User: What is the target?

Advisor: A DUF427 domain-containing protein from Rhodospirillales, possibly just one domain of it.

User: Here is the target sequence: MPTAIWKKAILAESKIIAHVEGNAYFPLKTVNSKFVRANPSLHKTFCHWKGFASYFDVIVGKDINIGAAWEYKKPYKEAYIIKNHIAFWNGVEIIDAPSGRGLVEGTPSEKFCKSGWESLCWLIRHSENDTLDHNDLLEHTGLTKDQFDEAWNIPDVARYAKRYRWRIQSRTPLLLKRCKGKPINPR

And the starting 64-residue minibinder: MSSDASIFLDIEKQRITIEYGGKRYEFRERDVEFIDPDDDEAVVRLRVRRKGHRSELAVLEFKV

The two are predicted to dock like this:
């Protein structure tokens, strides 16, 4: 049975596991809450197709593994598979789980600048506008200028924008324009 | 026979793999719709359509 262990404590144990990007996600109801505590003071991280991750500390006796687990509380539709699930990293051992079948290898998340690109991806997926520009990013996403400047330095931005019927009309300043035809919703 | 299930989503390869009952089932992402599991009974719920068999929809539910 798949099990998450840290400092000899069983953090979660479940016969049902979702595997996404090489991470084993345990149903939240299978988590031993005495060892896993939400830490809302940690910054959320953004994934362009999963949404915002919230972080947990893992606590075993006097030992604390800060931010060693995460959850997407309000995942986007493509990530509903992991809604109400938790994943672990940073020295937490996962045992008796099937190996990822190359699901981690070559993932775009390893190649992306984390904050600016991720927020741009969120707008690309969810906006119903015909254009997105520099001001739209700053006003609607709360991105800092540095986060925004990171977004268009990612070589793959055009590939993601094209999937959702956007074309990059300009990179400096950033301007996306919806292609002709009917808008495509994500699956 | 194990009732364990592992559901793999590869967003880059647009592929879903389900390992259940010692068998492996593969689907294209376009033929699978993940459903909001707002029901406390199921931890993962999805709708599956086989390629070329649009009338063969099935809802799969995985429960702990």
């Amino acid at each position: 049975m798949p099990t998450a262990i840290w400092k000899k404590a069983i953090l979660a144990e479940s016969k049902i596991i979702a595997h996404v990007e090489g991470n084993a996600y345990f149903p939240l109801k299978t988590v031993n809450s005495k060892f896993v505590r939400a830490n809302p003071s940690l910054h959320k991280t953004f994934c362009h197709w999963k949404g915002f991750a919230s972080y947990f500390d893992v606590i075993v006796g006097k030992d604390i593994n800060i931010g060693a687990a995460w959850e997407y509380k309000k995942p986007y539709k493509e990530a509903y598979i992991i809604k109400n699930h938790i994943a672990f990293w940073n020295g937490v051992e996962i045992i008796d789980a099937p190996s990822g079948r190359g699901l981690v290898e070559g993932t775009p998340s390893e190649k992306f600048c984390k904050s600016g690109w991720e927020s741009l991806c969120w707008l690309i997926r969810h906006s119903e506008n015909d254009t997105l520009d520099h001001n739209d990013l700053l006003e609607h996403t709360g991105l800092t200028k540095d986060q925004f400047d990171e977004a268009w330095n990612i070589p793959d931005v055009a590939r993601y924008a094209k999937r959702y019927r956007w074309r990059i009309q300009s990179r400096t300043p950033l301007l996306l324009k919806r292609c002709k035809g009917k808008p495509i919703n994500p699956r | 026979m194990s009732s364990d299930a592992s559901i793999f989503l590869d967003i880059e390869k647009q592929r879903i793999t389900i390992e259940y009952g010692g068998k492996r089932y593969e689907f294209r992402e376009r033929d699978v719709e993940f459903i909001d599991p707002d029901d406390d009974e199921a931890v993962v719920r999805l709708r599956v359509r086989r390629k070329g068999h649009r009338s063969e929809l099935a809802v799969l539910e995985f429960k702990v």

Where do they meet?

Advisor: The binder's first strand pairs with the target's backbone at Lys15, Ile17 and His19. Around it, binder side chains rest against target Ile16, Pro27, Trp49, Tyr80 and Ile81. Every structure and outcome here comes from a model's prediction, not from an experiment.

User: Each round makes replacements in the incumbent, the best design so far. Give me a call on F8Y with P37M: keep, cut, or indifferent?

Advisor: Cut; predicted binding worsens. Binder Phe8 lies against target His19 and Pro98, and the binder's loop residue Pro37 against target Lys83. The variant has no reliable placement, so neither replacement can be singled out.

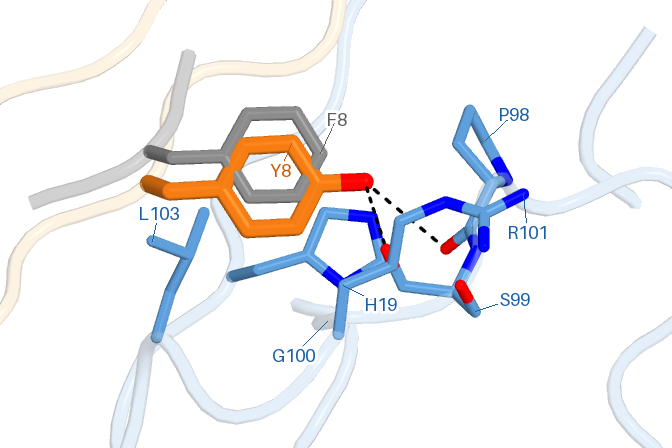
F8Y near target His19, Pro98 and Ser99, with the old side chain gray, the new one orange and target residues blue. Dashes in these pictures mark polar contacts in a single prediction; only those that persist from model to model count as bonds in the text.

User: Do D10E and V64S help or hurt?

Advisor: They hurt predicted binding badly, leaving the docking uncertain. Binder Asp10 has no steady partner, but the terminal Val64 nestles among target Ile16, Pro27, Lys29 and Thr30. Small, polar serine plausibly covers that patch poorly.

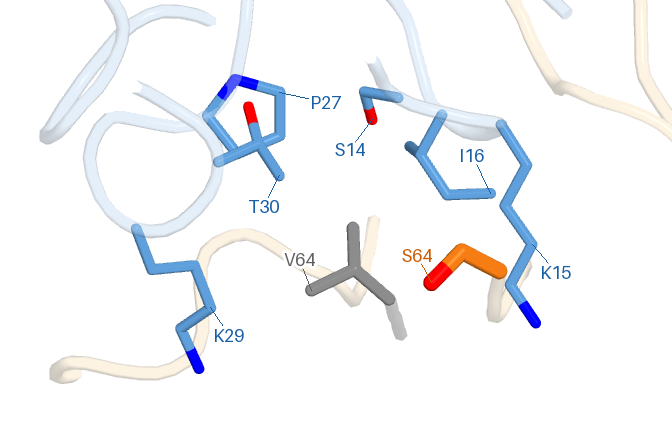
V64S overlaid on the incumbent's pose, near target Ile16, Pro27, Lys29 and Thr30.

User: Is binding impaired by E12M with D31G?

Advisor: Yes, severely, in the prediction. Neither binder loop residue steadily touches the target, and the variant finds no clear position, so contacts don't explain it.

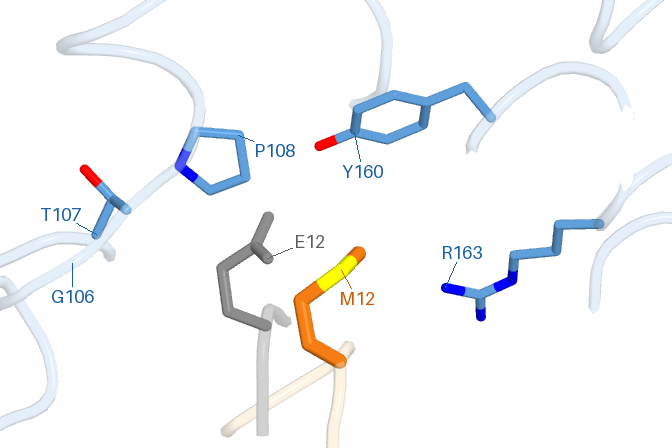
E12M overlaid on the incumbent's pose, near target Pro108, Tyr160 and Arg163.

User: Would I7F and E12A help or hurt the interaction?

Advisor: Hurt, and heavily, the model predicts. Binder Ile7 pairs its backbone with target Ile17 and His19 and leans on Ile81, while binder Glu12 has no regular contact. A rigid ring may crowd the strand pairing, though no trustworthy pose shows this.

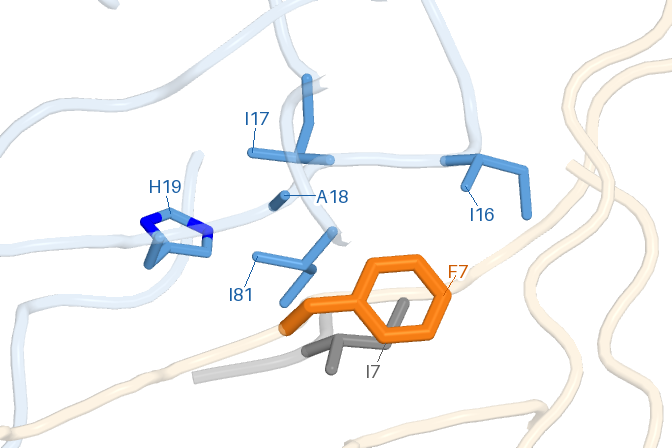
I7F overlaid on the incumbent's pose, near target Ile17, His19 and Ile81.

User: Keep, cut, or indifferent on F34D with V64Q?

Advisor: Cut; predicted binding falls sharply. Binder Phe34 covers target Ile81, and binder Val64 the patch around target Ile16. Both become polar, which probably suits these greasy surfaces poorly, and no dependable complex emerges.

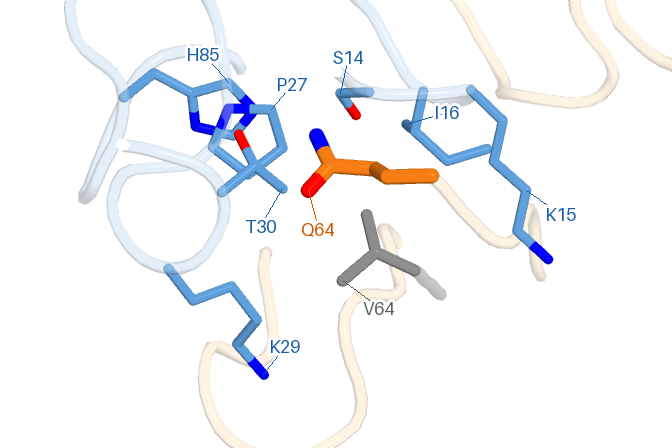
V64Q overlaid on the incumbent's pose, near target Ile16, Pro27 and Thr30.

User: Do E12T and V64F help or hurt?

Advisor: They hurt predicted binding, and the placement is unresolved. Phenylalanine keeps binder position 64 hydrophobic but may be too big for valine's spot by target Ile16 and Pro27. Losing binder Glu12 could also matter.

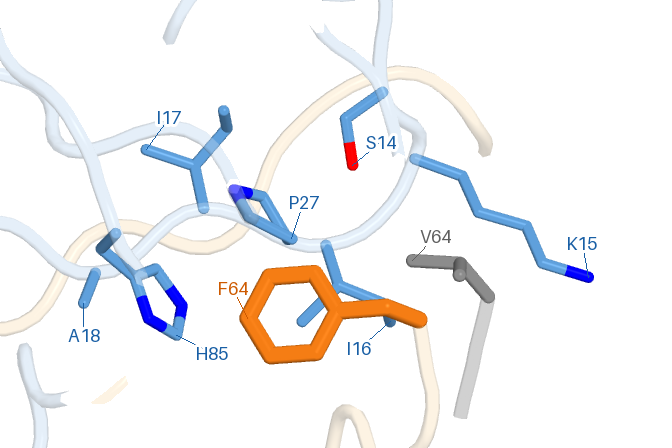
V64F overlaid on the incumbent's pose, near target Ile16 and Pro27.

User: Is binding impaired by S6F with K13M?

Advisor: Yes, greatly, by prediction. Binder Ser6 hydrogen-bonds to target His19 and touches Pro98, while binder Lys13 has no steady partner. Phenylalanine lacks serine's hydroxyl, a possible reason the variant has no convincing pose.

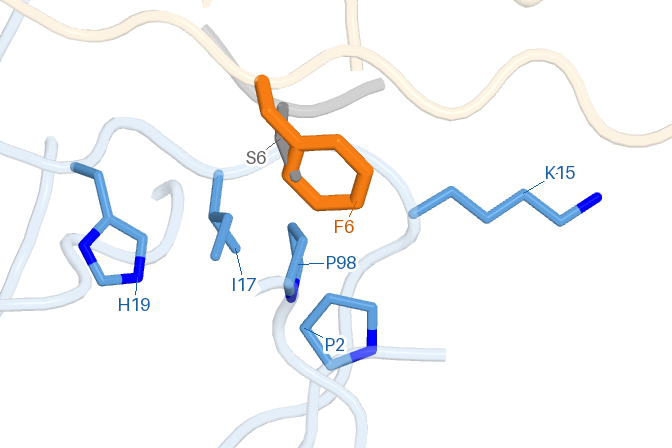
S6F near target Ile17, His19 and Pro98.

User: Would R24Y and P37D help or hurt?

Advisor: Hurt; the predicted loss is large, with no reliable docking. Binder Arg24 makes no lasting contact. Aspartate might seem a match for target Lys83, but removing binder Pro37 may loosen the loop facing it.

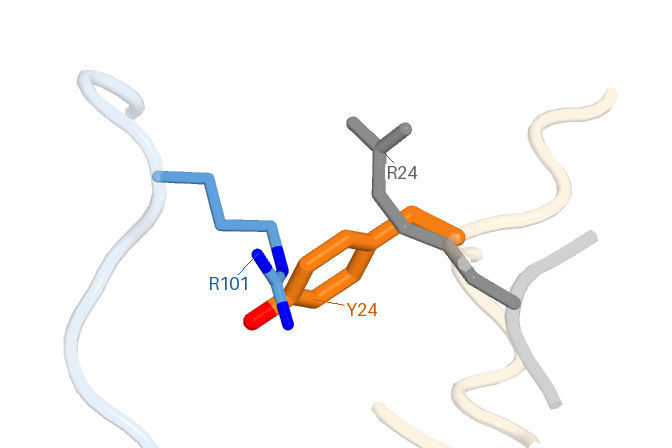
R24Y overlaid on the incumbent's pose, near target Arg101.

User: What's the call on P37Q with V64Y?

Advisor: Cut; modelled binding worsens. The binder gives up proline against target Lys83 and compact valine against target Ile16. With the new arrangement uncertain, either could be responsible.

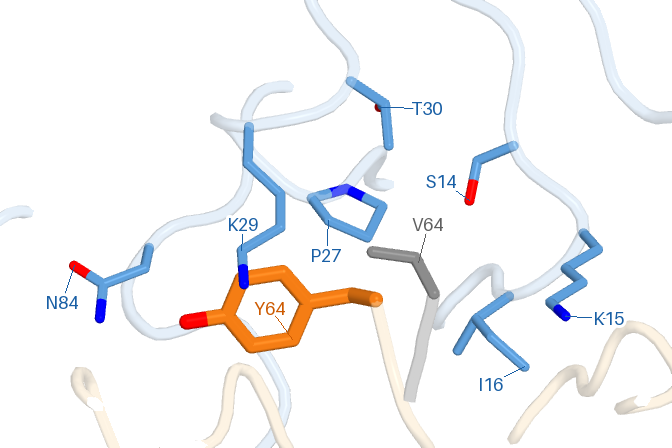
V64Y overlaid on the incumbent's pose, near target Ile16, Pro27 and Lys29.

User: Do S2E and D39N help or hurt?

Advisor: They help predicted binding, and this becomes the incumbent. Neither binder position had a steady contact; now Glu2 grazes target Lys15, while Asn39 stays free. Opposite charges may attract there, but so faint a contact explains little.

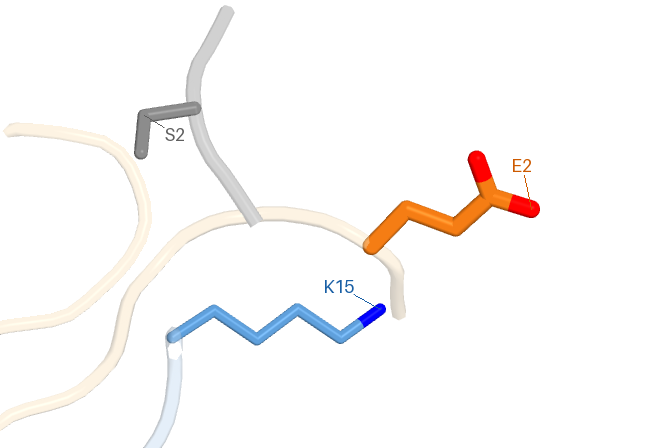
S2E near target Lys15, with the old binder overlaid on the new pose.

User: Is binding impaired by I35V with D36Y?

Advisor: Yes, the model predicts a steep drop and no clear pose. Binder Ile35 only brushes target Tyr80, whereas binder Asp36 rests on Tyr80 and forms a salt bridge with target Lys83. Uncharged tyrosine can't make that bridge, the likelier cost.

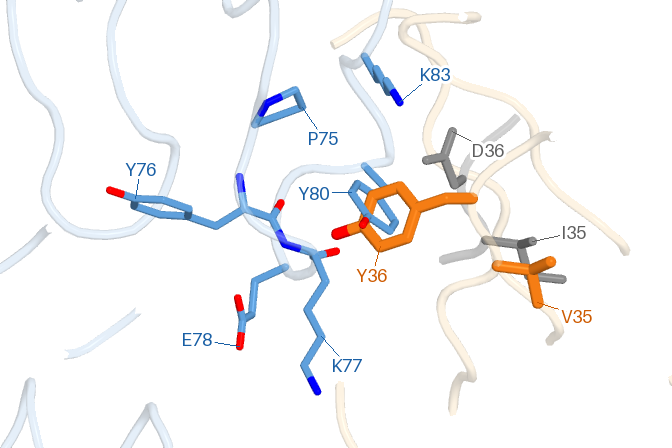
I35V and D36Y overlaid on the incumbent's pose, near target Tyr80 and Lys83.

User: Would D4T and I11H help or hurt?

Advisor: Help, according to the prediction, so both carry forward. Binder Thr4 keeps aspartate's contact with target Lys15 and adds Pro2. Binder His11 stays against target Trp49 and also reaches Glu78. A polar ring plausibly suits a spot between an aromatic and an acid, though the credit can't be divided.

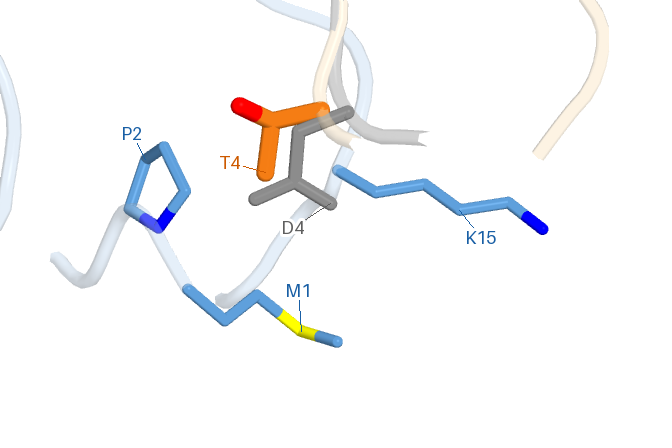
D4T near target Met1, Pro2 and Lys15.

User: Keep, cut, or indifferent on F8Y with E29N?

Advisor: Keep; predicted binding improves, giving a new incumbent. Binder Tyr8 stays on target His19, trades Pro98 for Ser99, and hydrogen-bonds to Ser99's backbone. Binder position 29, previously unengaged, now hydrogen-bonds to target Glu78, as do binder His11 and Gln14. Removing a negative charge may let that acid approach, although binder Ile7 leaves target Ile81.

F8Y also appears in round one, with a different partner and background, so that loss can't be blamed on tyrosine alone.

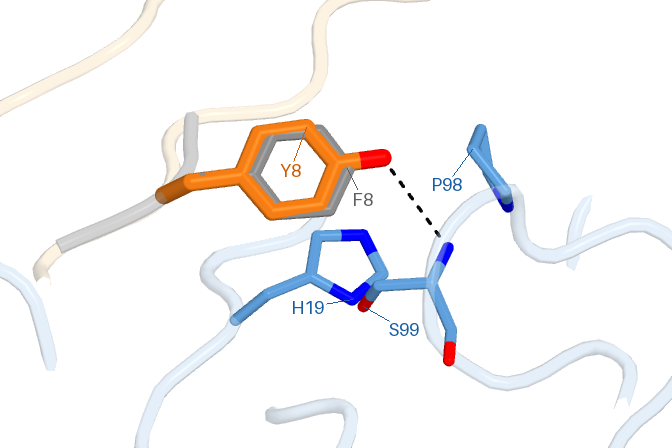
F8Y near target His19, Pro98 and Ser99.

User: Do P37S and E41M help or hurt?

Advisor: They hurt predicted binding greatly. The pose shifts: binder position 37 leaves target Lys83 and just skims Ile16, while position 41 loses its backbone hydrogen bond to target Lys29. Binder Asp40 gains a salt bridge to that lysine, but binder Asn29 releases target Glu78. Proline may have been holding the loop in shape.

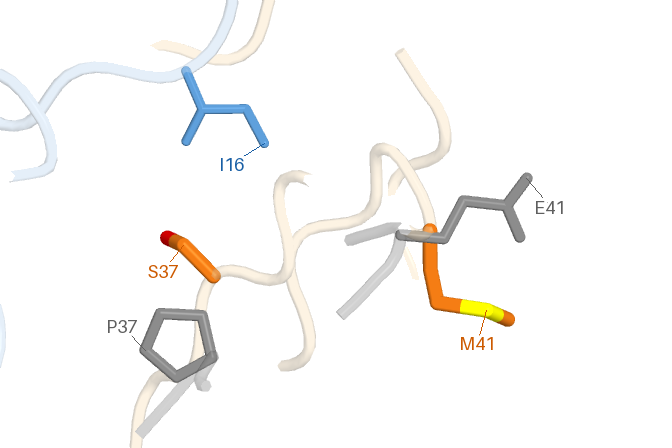
P37S and E41M near target Ile16, with the old binder overlaid on the new pose.

User: Is binding impaired by S6D with A42D?

Advisor: Yes, impaired in the model. Binder Asp6 keeps the hydrogen bond to target His19 and adds packing there and on Pro98. Binder position 42, formerly free, forms a salt bridge with target Lys29. But binder Asp40 loses its backbone bond to that lysine and binder Val43 leaves target Ile16, losses that may outweigh the gains.

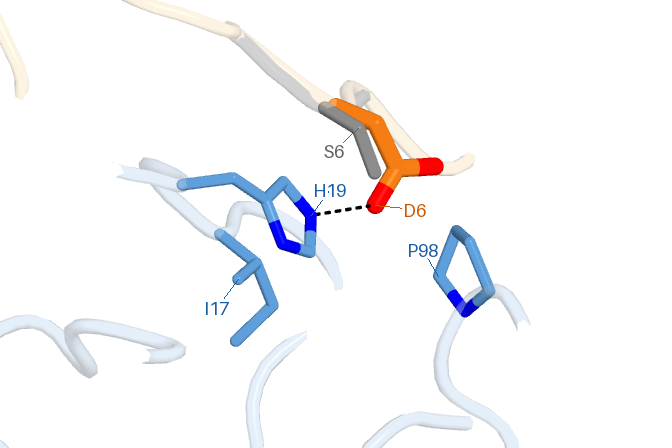
S6D near target Ile17, His19 and Pro98.

User: Would Q14G and H53G help or hurt?

Advisor: Hurt, with a large predicted loss. Binder Gln14's hydrogen bond to target Glu78 disappears, the pose moves, and binder Leu9 and His11 lose their packing and hydrogen bond to that acid, respectively. Binder position 53 has no steady contact either way, though glycines could also loosen the fold.

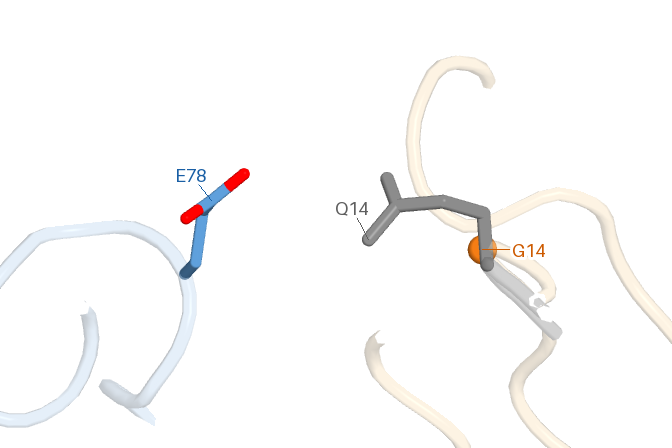
Q14G near target Glu78.

User: Your call on I7Y with D36E?

Advisor: Cut; predicted binding is far weaker. Binder Tyr7 keeps the strand pairing, adds packing on target Ile16, Ala18 and Ile81, and hydrogen-bonds to His85. Yet the pose shifts, and binder Glu36 swaps the salt bridge with target Lys83 for a hydrogen bond to Asn84. The ring's bulk or the acid's extra length may displace the binder.

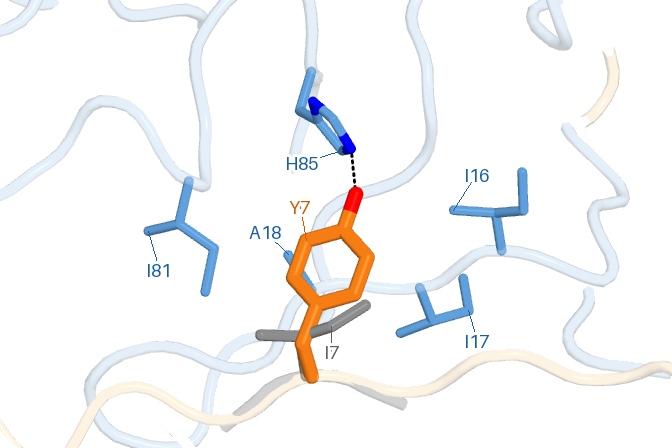
I7Y near target Ile16, Ala18, Ile81 and His85.

User: Do D36N and V44L help or hurt?

Advisor: They hurt predicted binding severely. Binder Asn36 resembles aspartate but is neutral, so it loses the salt bridge and only grazes target Tyr80 and Lys83. Binder Leu44 merely brushes target Ile16 and Ile81, where valine sat against Ile81. Both charge and fit may matter.

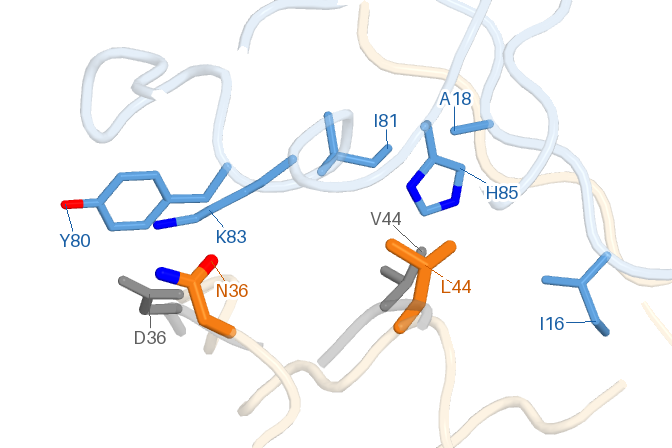
D36N and V44L near target Ile16, Tyr80, Ile81 and Lys83.

User: Which design is best overall?

Advisor: The round thirteen incumbent, carrying S2E, D4T, F8Y, I11H, E29N and D39N. It is predicted to bind far better than the start, with a confidently modelled interface.

Its sequence: MESTASIYLDHEKQRITIEYGGKRYEFRNRDVEFIDPDNDEAVVRLRVRRKGHRSELAVLEFKV

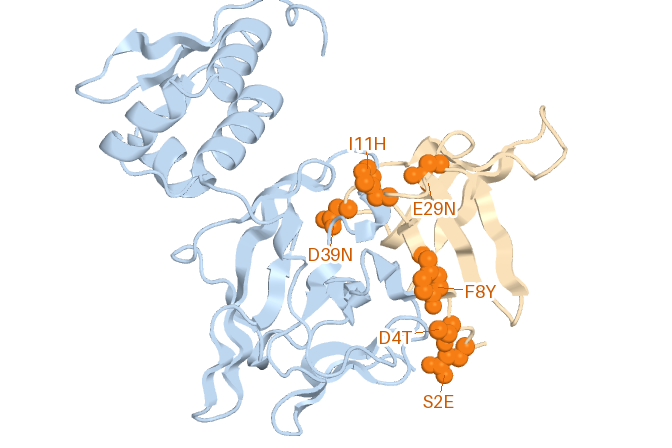
The final complex, with the target pale blue, the binder pale orange and side chains that differ from the start as orange spheres.

User: What does this target want from a binder?

Advisor: The predictions favor a strand whose positions 5, 7 and 9 pair with the target's backbone at Lys15, Ile17 and His19. Along it, they favor small, polar Ser6 at target His19 and Tyr8 reaching target Ser99. Target Glu78 suits hydrogen-bonding partners such as binder His11, Gln14 and Asn29, and target Lys83 suits the short acid Asp36, with rigid Pro37 beside it.

Hydrophobic cover comes from binder Leu9, Phe34 and Val44 on target Ile81, and binder Val43, Phe62 and Val64 on target Ile16.

Since replacements come in pairs, individual preferences remain inferences. Still, the predictions argue against aromatic rings at binder position 7, polar or bulky replacements for Val64, changing Asp36 or Pro37, and adding contacts at the expense of the existing fit.